How does a binder hold on to a site where acidic side chains cluster near tryptophans and other greasy residues? Buried charges need polar partners, while the nonpolar surfaces need close-fitting cover. This is the problem posed by the target, a xylose isomerase-like TIM barrel domain-containing protein from Gammaproteobacteria.

Target sequence: MESVNRPAFIPRTVARISRERNMSERLLALASGVHDGNPPEVSPPDMVRIAADAGYNSVGLWVAPGNNWHRNTAGEVAAALQERGLVAIDVEVIWLQPGGKPDPLHHQIIALGGEVGAKNCLIVSSEPDRGVTKHLYEDLCIHAERAGMRACLEYMAITEVKTLDDALDVVNAVDHPAGGILVDPFHHERVGHEPEKIREIPERWLSYAQLCDMPERGVITDADAYFADAIDGRLAPGEGSGSVAAMTRALPVDLPISLEIRSRYYRERYPDHVERARVILERTRAFFADLYADTDTQ

The starting design is a minibinder of 83 residues with three helices: SIFPFGSGSNPIEAYVKYQSDYSKYFEEGLKYLEENPDEFLEEGQEASDVSDETIMEAAEKYAEEVGYDNIDMLYDILPYIKS

Folding the sequences together gives this model.
Amino acid sequence: MESVNRPAFIPRTVARISRERNMSERLLALASGVHDGNPPEVSPPDMVRIAADAGYNSVGLWVAPGNNWHRNTAGEVAAALQERGLVAIDVEVIWLQPGGKPDPLHHQIIALGGEVGAKNCLIVSSEPDRGVTKHLYEDLCIHAERAGMRACLEYMAITEVKTLDDALDVVNAVDHPAGGILVDPFHHERVGHEPEKIREIPERWLSYAQLCDMPERGVITDADAYFADAIDGRLAPGEGSGSVAAMTRALPVDLPISLEIRSRYYRERYPDHVERARVILERTRAFFADLYADTDTQ
Amino acid sequence: SIFPFGSGSNPIEAYVKYQSDYSKYFEEGLKYLEENPDEFLEEGQEASDVSDETIMEAAEKYAEEVGYDNIDMLYDILPYIKS
Repeated sequence: MESVNRPAFIPRTVARISRERNMSERLLALASGVHDGNPPEVSPPDMVRIAADAGYNSVGLWVAPGNNWHRNTAGEVAAALQERGLVAIDVEVIWLQPGGKPDPLHHQIIALGGEVGAKNCLIVSSEPDRGVTKHLYEDLCIHAERAGMRACLEYMAITEVKTLDDALDVVNAVDHPAGGILVDPFHHERVGHEPEKIREIPERWLSYAQLCDMPERGVITDADAYFADAIDGRLAPGEGSGSVAAMTRALPVDLPISLEIRSRYYRERYPDHVERARVILERTRAFFADLYADTDTQ
Repeated sequence: SIFPFGSGSNPIEAYVKYQSDYSKYFEEGLKYLEENPDEFLEEGQEASDVSDETIMEAAEKYAEEVGYDNIDMLYDILPYIKS
């Protein structure tokens, strides 16, 4: 009998049923900007309608005041969310620039997120001074909390918060109740992290994550290649490298997920916005079903 | 996340420009408010005490007065401005 020396083994049927119920209740969002073409194709209220018609229960919102959000846009988005029964998973992007001051634009993005009931705001930093990033991030956490949101810091190689360790340094030092870390598997892979490194994130910092796959594993050091792959070359989970399965297992099973599947392949094959979003959701659900069905073989 | 913004060869530079233009527009709003205090300030209120929302209202009034085409900092975002 090996039961004493092995972790408790959950029967495959019970574990699969439990995870399948969690997937049906889990927030799954169509990420902001996934359908933006060149030129931009989709208004913020239409993003909500596309997500709803495709079967998502959540949607991410790109918020650029004066650009794609005007005087009536928050009201139109809030009405669409209410009519369709959707949740705004986040507003993006708050991009800290070199300069060391709180920015009225960032506060406006947070305020608009609060008006539409968004759960998170997504923050990145290109400020080279880590102490300044910590100070500005604390200011953002205070504003986000007042607006009912978490302030989630994303690490990526093309900013100054490049690695998970960089993000942990900022978020732990500020230690604000609204603080959080945003994991994007693309950026996690491209900075050279092993999937299991995600388990280093205290659960209190995990409010949501993004999900996608990529055709090749590994670090990308050329900035143009990095950007091109990030905006056009993503795939649905399971269609690319196997490290995405391991990254997903390292996240809480019921964590809200935003599907940032920026894919020239999907845009060309499924030019209809609703059909594209629906196919991506179906393939992501198949990925989850396969992922959680395998827990009994470990 | 990744930061595509608008259509163009360098979306990252376009977003940085957009942020800069937003900041300049905000500063023009503050100037206009300071030049027109009776319109935007309550009695005894200093310009430094007004909300960012009030400053953006002043920016919008300035833009209406001079014409949107006559404001250099709006050039890069004019195609997306709707009121």

All structures and outcomes here are computed predictions, plausible but untested by experiment. Each design adds substitutions to the best one so far, called the working design, and is compared with it. Residues belong to the binder unless marked as the target's.

## Position 58

A58, in helix 2, has no lasting contact with the target. Could A58→V cost the binder some of its grip?

No, the predicted grip tightens, and V58 joins the working design. Valine makes no steady contact either, but E53 replaces E60 in a salt bridge to target R71, and N70 hydrogen-bonds to the backbone of target G66. The larger side chain may adjust the binder's internal packing.

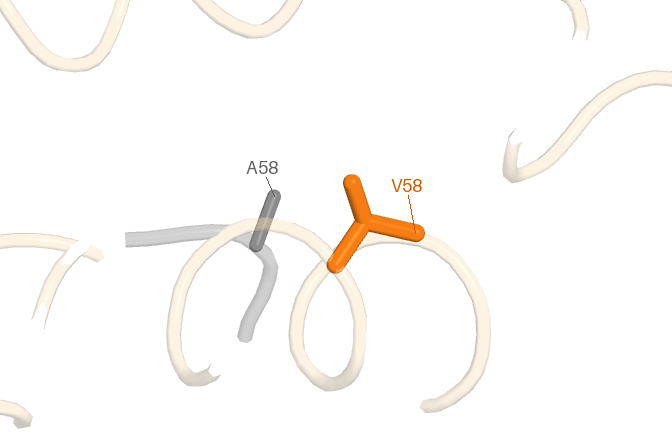
A58→V, with the old side chain gray and the new one orange; target residues, otherwise blue, are too distant to appear. These views use one predicted model apiece and draw its polar contacts as dashes; the text follows the consensus of the predictions, so the two can differ.

## Position 80

Y80, in helix 3, touches target N67 and H70 in the starting design but has no steady partner in the working design. Would Y80→D hurt the binder's grip?

Yes, it is predicted to weaken binding greatly. Aspartate finds no partner, while N70 lets go of target G66 and D72 of target H70. Trading a ring for a charge may unsettle this region.

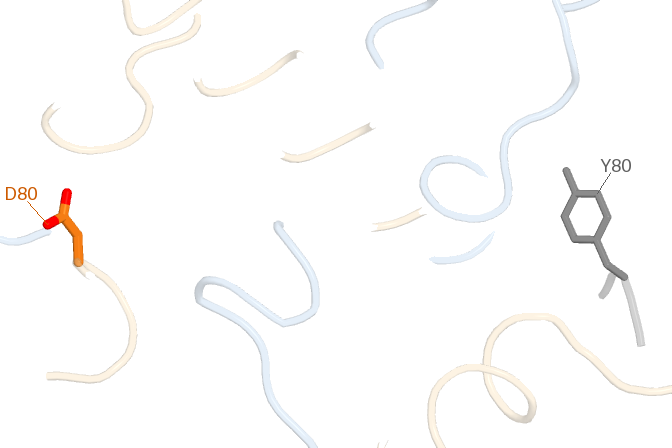
Y80→D, with no target residue near enough to draw.

## Position 82

K82, also in helix 3, makes no regular contact with the target. Is complex formation favoured or disfavoured by K82→L?

Disfavoured, in the model. Leucine does not engage the target either. P4 gains contacts with target G37 and P40, but F3 leaves target V124 and V16 leaves target W95. No local contact explains these changes.

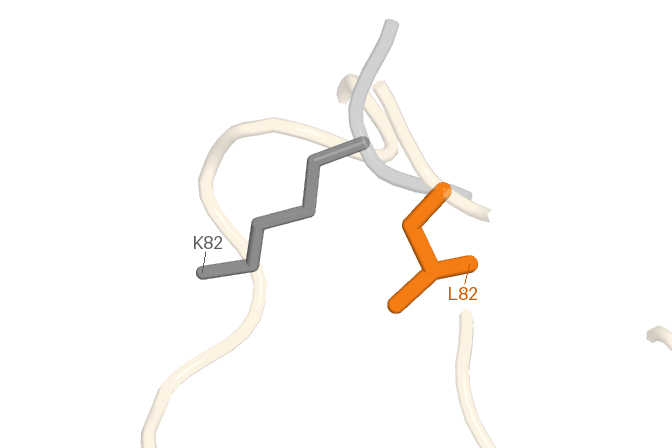
K82→L, with no target residue in view.

## Position 40

F40 is a loop residue with no stable partner on the target. A quick check on F40→Y: gain, loss, or wash?

A predicted loss. The added hydroxyl finds nothing on the target. F3 picks up target I158 and E53 loses its salt bridge to target R71, but the cause of the decline is unclear.

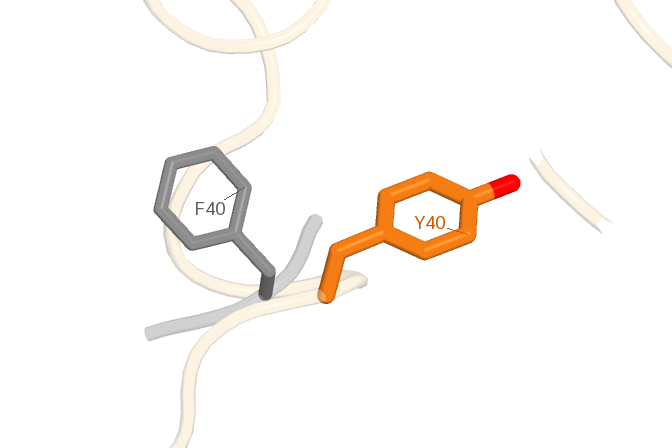
F40→Y, with no target residue nearby.

## Position 30

L30 lies in helix 1, outside the contact surface. Could you tell me whether L30→K improves affinity?

No, computed affinity drops. Lysine stays unengaged. Y22 gains a hydrogen bond to target Q108, while E53 and N70 lose their holds on target R71 and G66. Leucine may support the binder's fold in a way that a charged residue cannot.

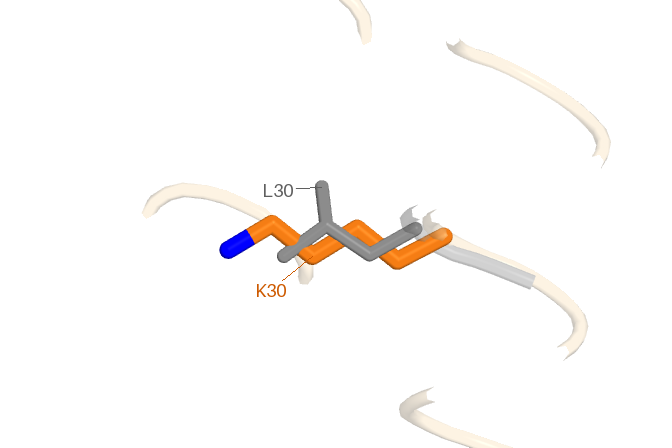
L30→K, with no target residue close enough to show.

## Positions 30, 68 and 80

L30, Y80 and the loop residue Y68 all lack steady target contacts. If we make L30→K + Y68→F + Y80→D, do we lose affinity?

Yes, predicted affinity falls sharply. None of the new residues engages the target, and the binder shifts, taking F3 off target V124 and V16 off target W95. Two of these substitutions are unfavourable alone, so the part played by F68 is unknown.

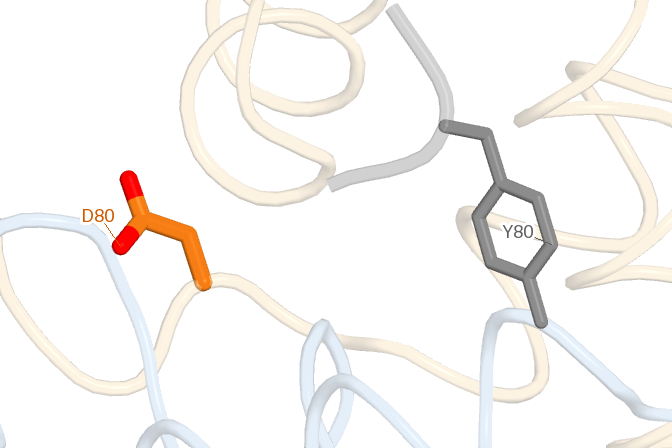
Y80→D in the triple variant, with no target residue in range.

## Position 26

F26, in helix 1, rests against target P104. Could F26→Y cost the binder some of its grip?

Yes, the modelled grip loosens. Tyrosine rests on the same proline, so the contacts do not explain the result. Its hydroxyl may give up water without gaining a partner.

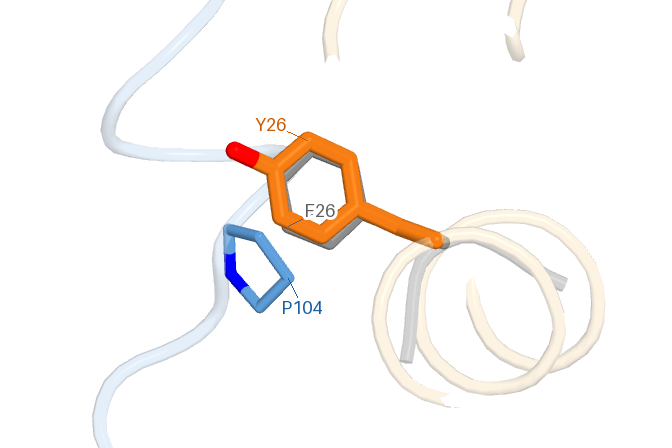
F26→Y beside target P104.

## Positions 20, 79 and 80

S20 in helix 1 and P79 and Y80 in helix 3 have no lasting hold on the target. Would S20→A + P79→A + Y80→D hurt binding?

Yes, binding is expected to weaken. D80 now hydrogen-bonds to target Q108, and M73 and D76 meet target G66 and H70, but E53 and N70 lose their partners. Neither alanine makes a steady contact. The new contacts may not repay those lost, though no single substitution can be blamed.

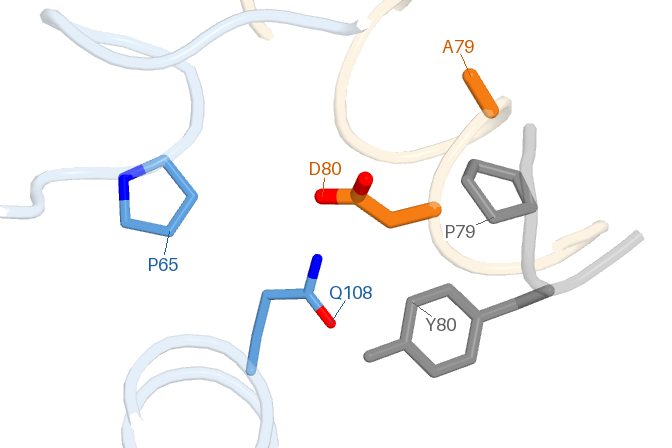
Y80→D and P79→A, with target P65 and Q108.

## Position 19

Q19, in helix 1, lies against target L105 and H106, and hydrogen-bonds to that histidine and to the backbone of target W95. Does Q19→H favour or disfavour complex formation?

Neither; predicted binding is about the same, and Q19 stays. Histidine keeps the bond to target H106, loses the one to target W95 and adds one to target D103, while touching target Q97 and L105. One polar arrangement seems to compensate for the other.

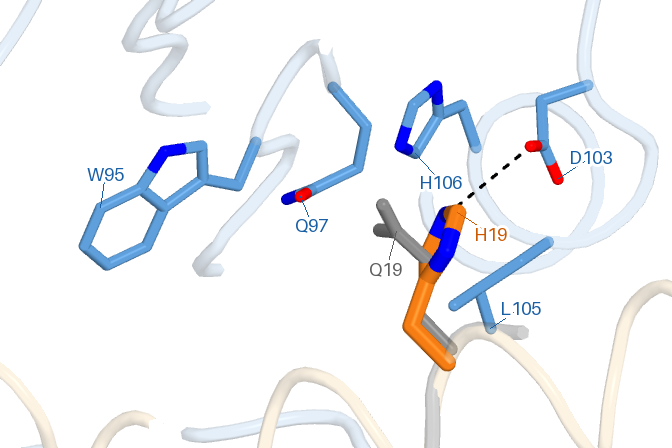
Q19→H among target W95, Q97, D103, L105 and H106.

## Position 45

Q45 sits in a loop without a regular target partner. Is Q45→E a gain, a loss, or a wash?

A loss, by prediction. Glutamate finds no partner either; Y18 gains target N67 and E53 loses target R71. The extra negative charge may be unwelcome on an already acidic binder.

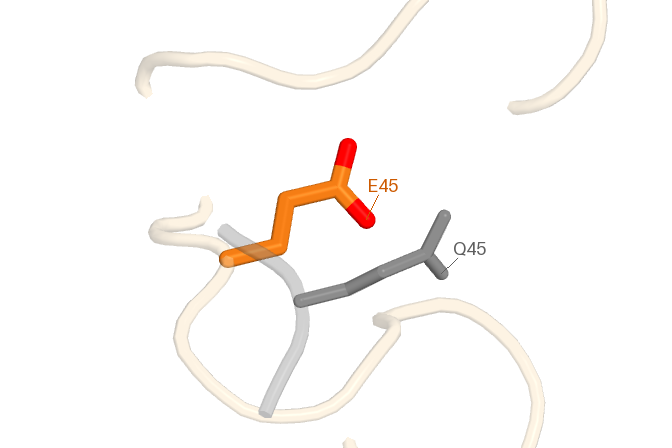
Q45→E, with no target residue close by.

## Positions 23, 40 and 53

S23 in helix 1 hydrogen-bonds to target D103, E53 in helix 2 pairs with target R71, and F40 is unengaged. May I ask whether S23→K + F40→Y + E53→D improves affinity?

No, predicted affinity drops steeply. None of the new residues holds the target, and fresh contacts from Y22 and D76 do not compensate. Lysine may be too long for serine's place and aspartate too short for the salt bridge, but F40→Y is also unfavourable alone.

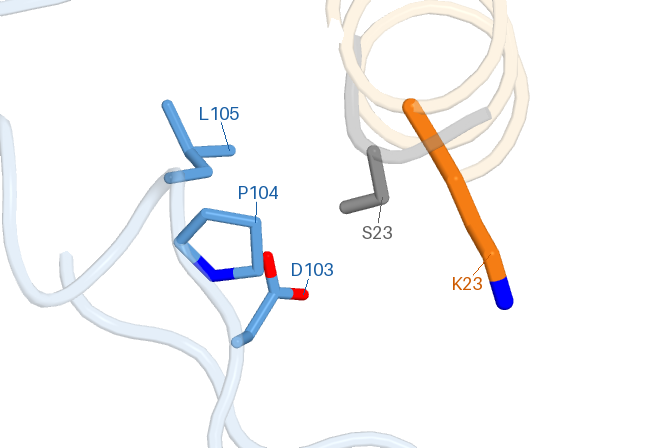
S23→K near target D103, P104 and L105.

## Positions 1, 22 and 26

S1 touches target L122 and hydrogen-bonds to target E92, while its backbone bonds to target E154, D184, H187, Q210 and E260. In helix 1, Y22 covers target P65 and L105, and F26 covers target P104. If we make S1→K + Y22→V + F26→V, do we lose affinity?

Yes, expected affinity falls a long way, and the model cannot place the binder reliably. Lysine may crowd the polar pocket despite its complementary charge, and valines offer less surface than rings, but these effects cannot be separated.

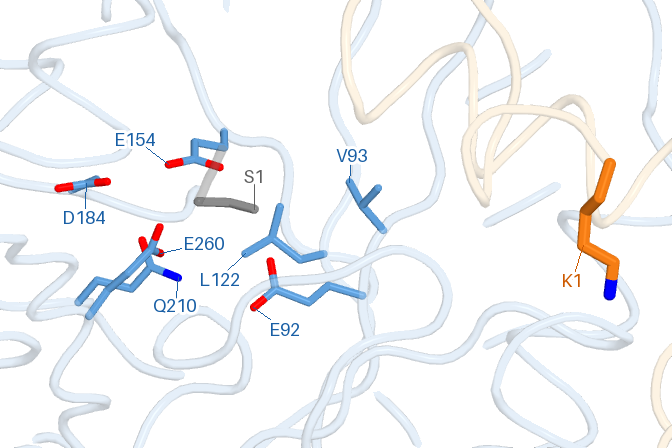
S1→K laid onto the earlier pose, with target E92, V93, L122, E154, D184, Q210 and E260.

## Position 18

Y18, in helix 1, leans on target A64 and L105 and hydrogen-bonds to the backbone of target P65. Could Y18→N cost the binder some grip?

Yes, the predicted grip loosens greatly. Asparagine only grazes target N67, and F3 and V16 lose contacts too. Tyrosine probably suits this spot because it both covers nonpolar surface and reaches the backbone with its hydroxyl.

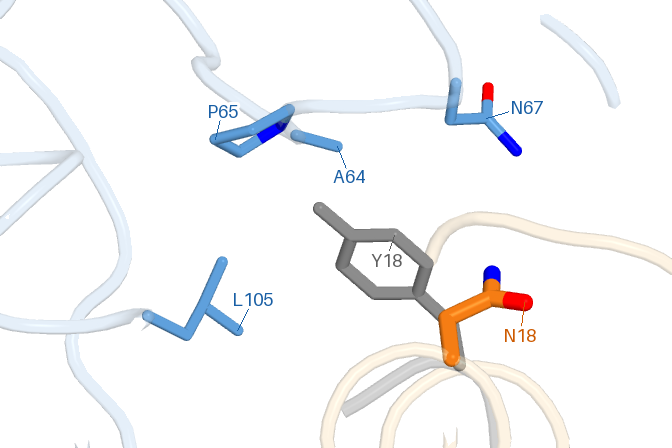
Y18→N with target A64, P65, N67 and L105.

## Positions 3, 52 and 70

F3, in the N-terminal loop, nestles against target W95, V124 and M156. D52 in helix 2 pairs with target R71, and loop residue N70 bonds to target G66. Would F3→M + D52→A + N70→D hurt the grip?

Yes, modelled binding weakens, and the binder shifts. M3 meets target W62, A52 touches target Q108, and D70 has no steady partner. E53 ends up near the like-charged target E115. That repulsion or any of the lost contacts could contribute.

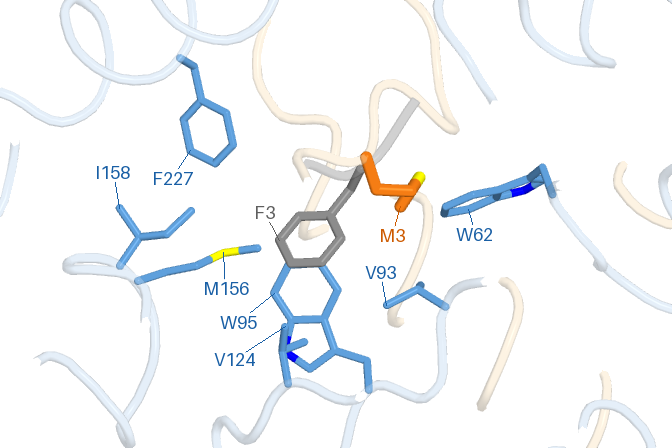
F3→M with target W62, V93, W95, V124, M156, I158 and F227.

## Positions 79, 80 and 82

P79, Y80 and K82, all in helix 3, have no steady target partners. Is complex formation favoured or disfavoured by P79→A + Y80→D + K82→L?

Favoured, in the prediction, and all three join V58 in the working design. A79 rests on target R71, D80 hydrogen-bonds to target Q108, and D76 touches target G66 and bonds to target H70, as E53 and N70 let go.

Removing proline may let the helix present D80 better. Yet the same changes at 79 and 80 lose ground alongside S20→A, and Y80→D and K82→L each lose alone, so the credit goes to the combination.

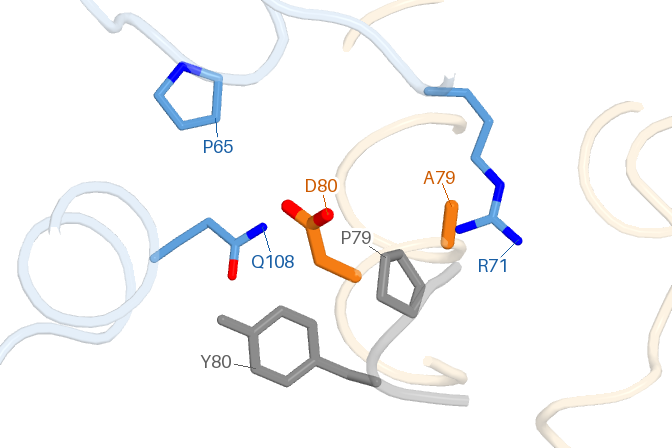
Y80→D and P79→A, with target P65, R71 and Q108.

## Positions 4, 7 and 22

In the N-terminal loop, P4 sits against target I231 and R262, and S7 brushes target N38. Y22 covers target P65 and L105. Where does P4→D + S7→T + Y22→H land: gain, loss, or wash?

A large predicted loss. D4 forms a salt bridge with target R262 and bonds to target S32, T7 still brushes target N38, and H22 trades target P65 for a bond to target Q108. However, S1 loses target L122, E154 and D184, which suggests that new polar bonds cannot offset a disturbed N-terminus.

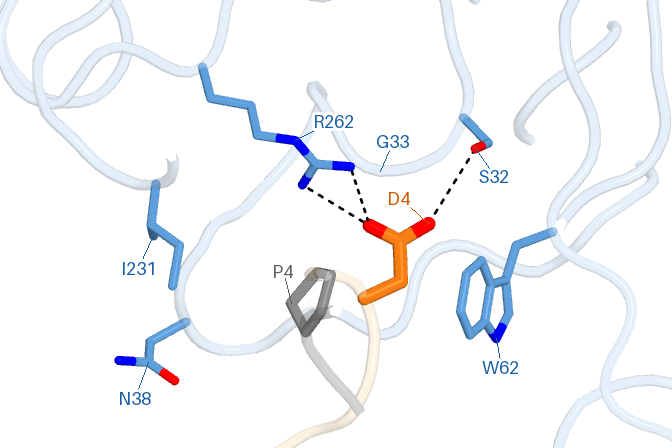
P4→D with target S32, G33, N38, W62, I231 and R262.

## Position 3

F3 now lies among target V93, W95, V124 and M156. Could you tell me whether F3→H improves affinity?

No, computed affinity drops, and F3 stays. Histidine leaves that pocket and only skims target I231 and R262, while S1 and I2 lose some contacts. The more polar ring probably suits the greasy pocket poorly.

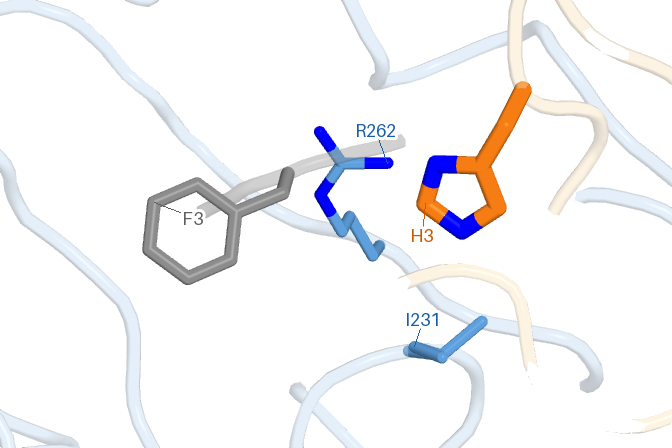
F3→H near target I231 and R262.

## What the target wants

The best design overall carries A58→V + P79→A + Y80→D + K82→L. It has a confidently modelled interface and is predicted to bind far better than the start.

Final sequence: SIFPFGSGSNPIEAYVKYQSDYSKYFEEGLKYLEENPDEFLEEGQEASDVSDETIMEVAEKYAEEVGYDNIDMLYDILADILS

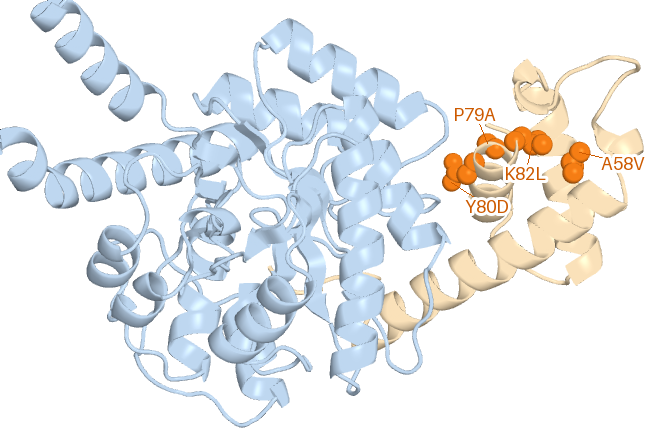
The final complex, with the target pale blue, the binder pale orange and the side chains that differ from the start as orange spheres.

The predictions favour keeping the N-terminus seated in the target's acidic pocket, where the small S1 probably offers its charged amino group. Nonpolar residues follow: I2 and P4 against target I231 and R262, and a phenylalanine at position 3 beside target W95.

Along helix 1, they favour tyrosine at 18 and phenylalanine at 26, while position 19 accepts either glutamine or histidine as a hydrogen-bonding partner. I12, Y15 and V16 cover target W95, Y22 covers target P65 and L105, and S23 bonds to target D103, though none of these is tested alone.

In helix 3, they favour a small A79 against target R71 and an acidic D80 at target Q108, when accompanied by L82. Valine at 58 appears to help indirectly.

They disfavour disturbing the N-terminus, making the interface rings smaller or more polar, and treating positions without target contacts as free to change. A substitution that loses alone can still belong to a favourable combination.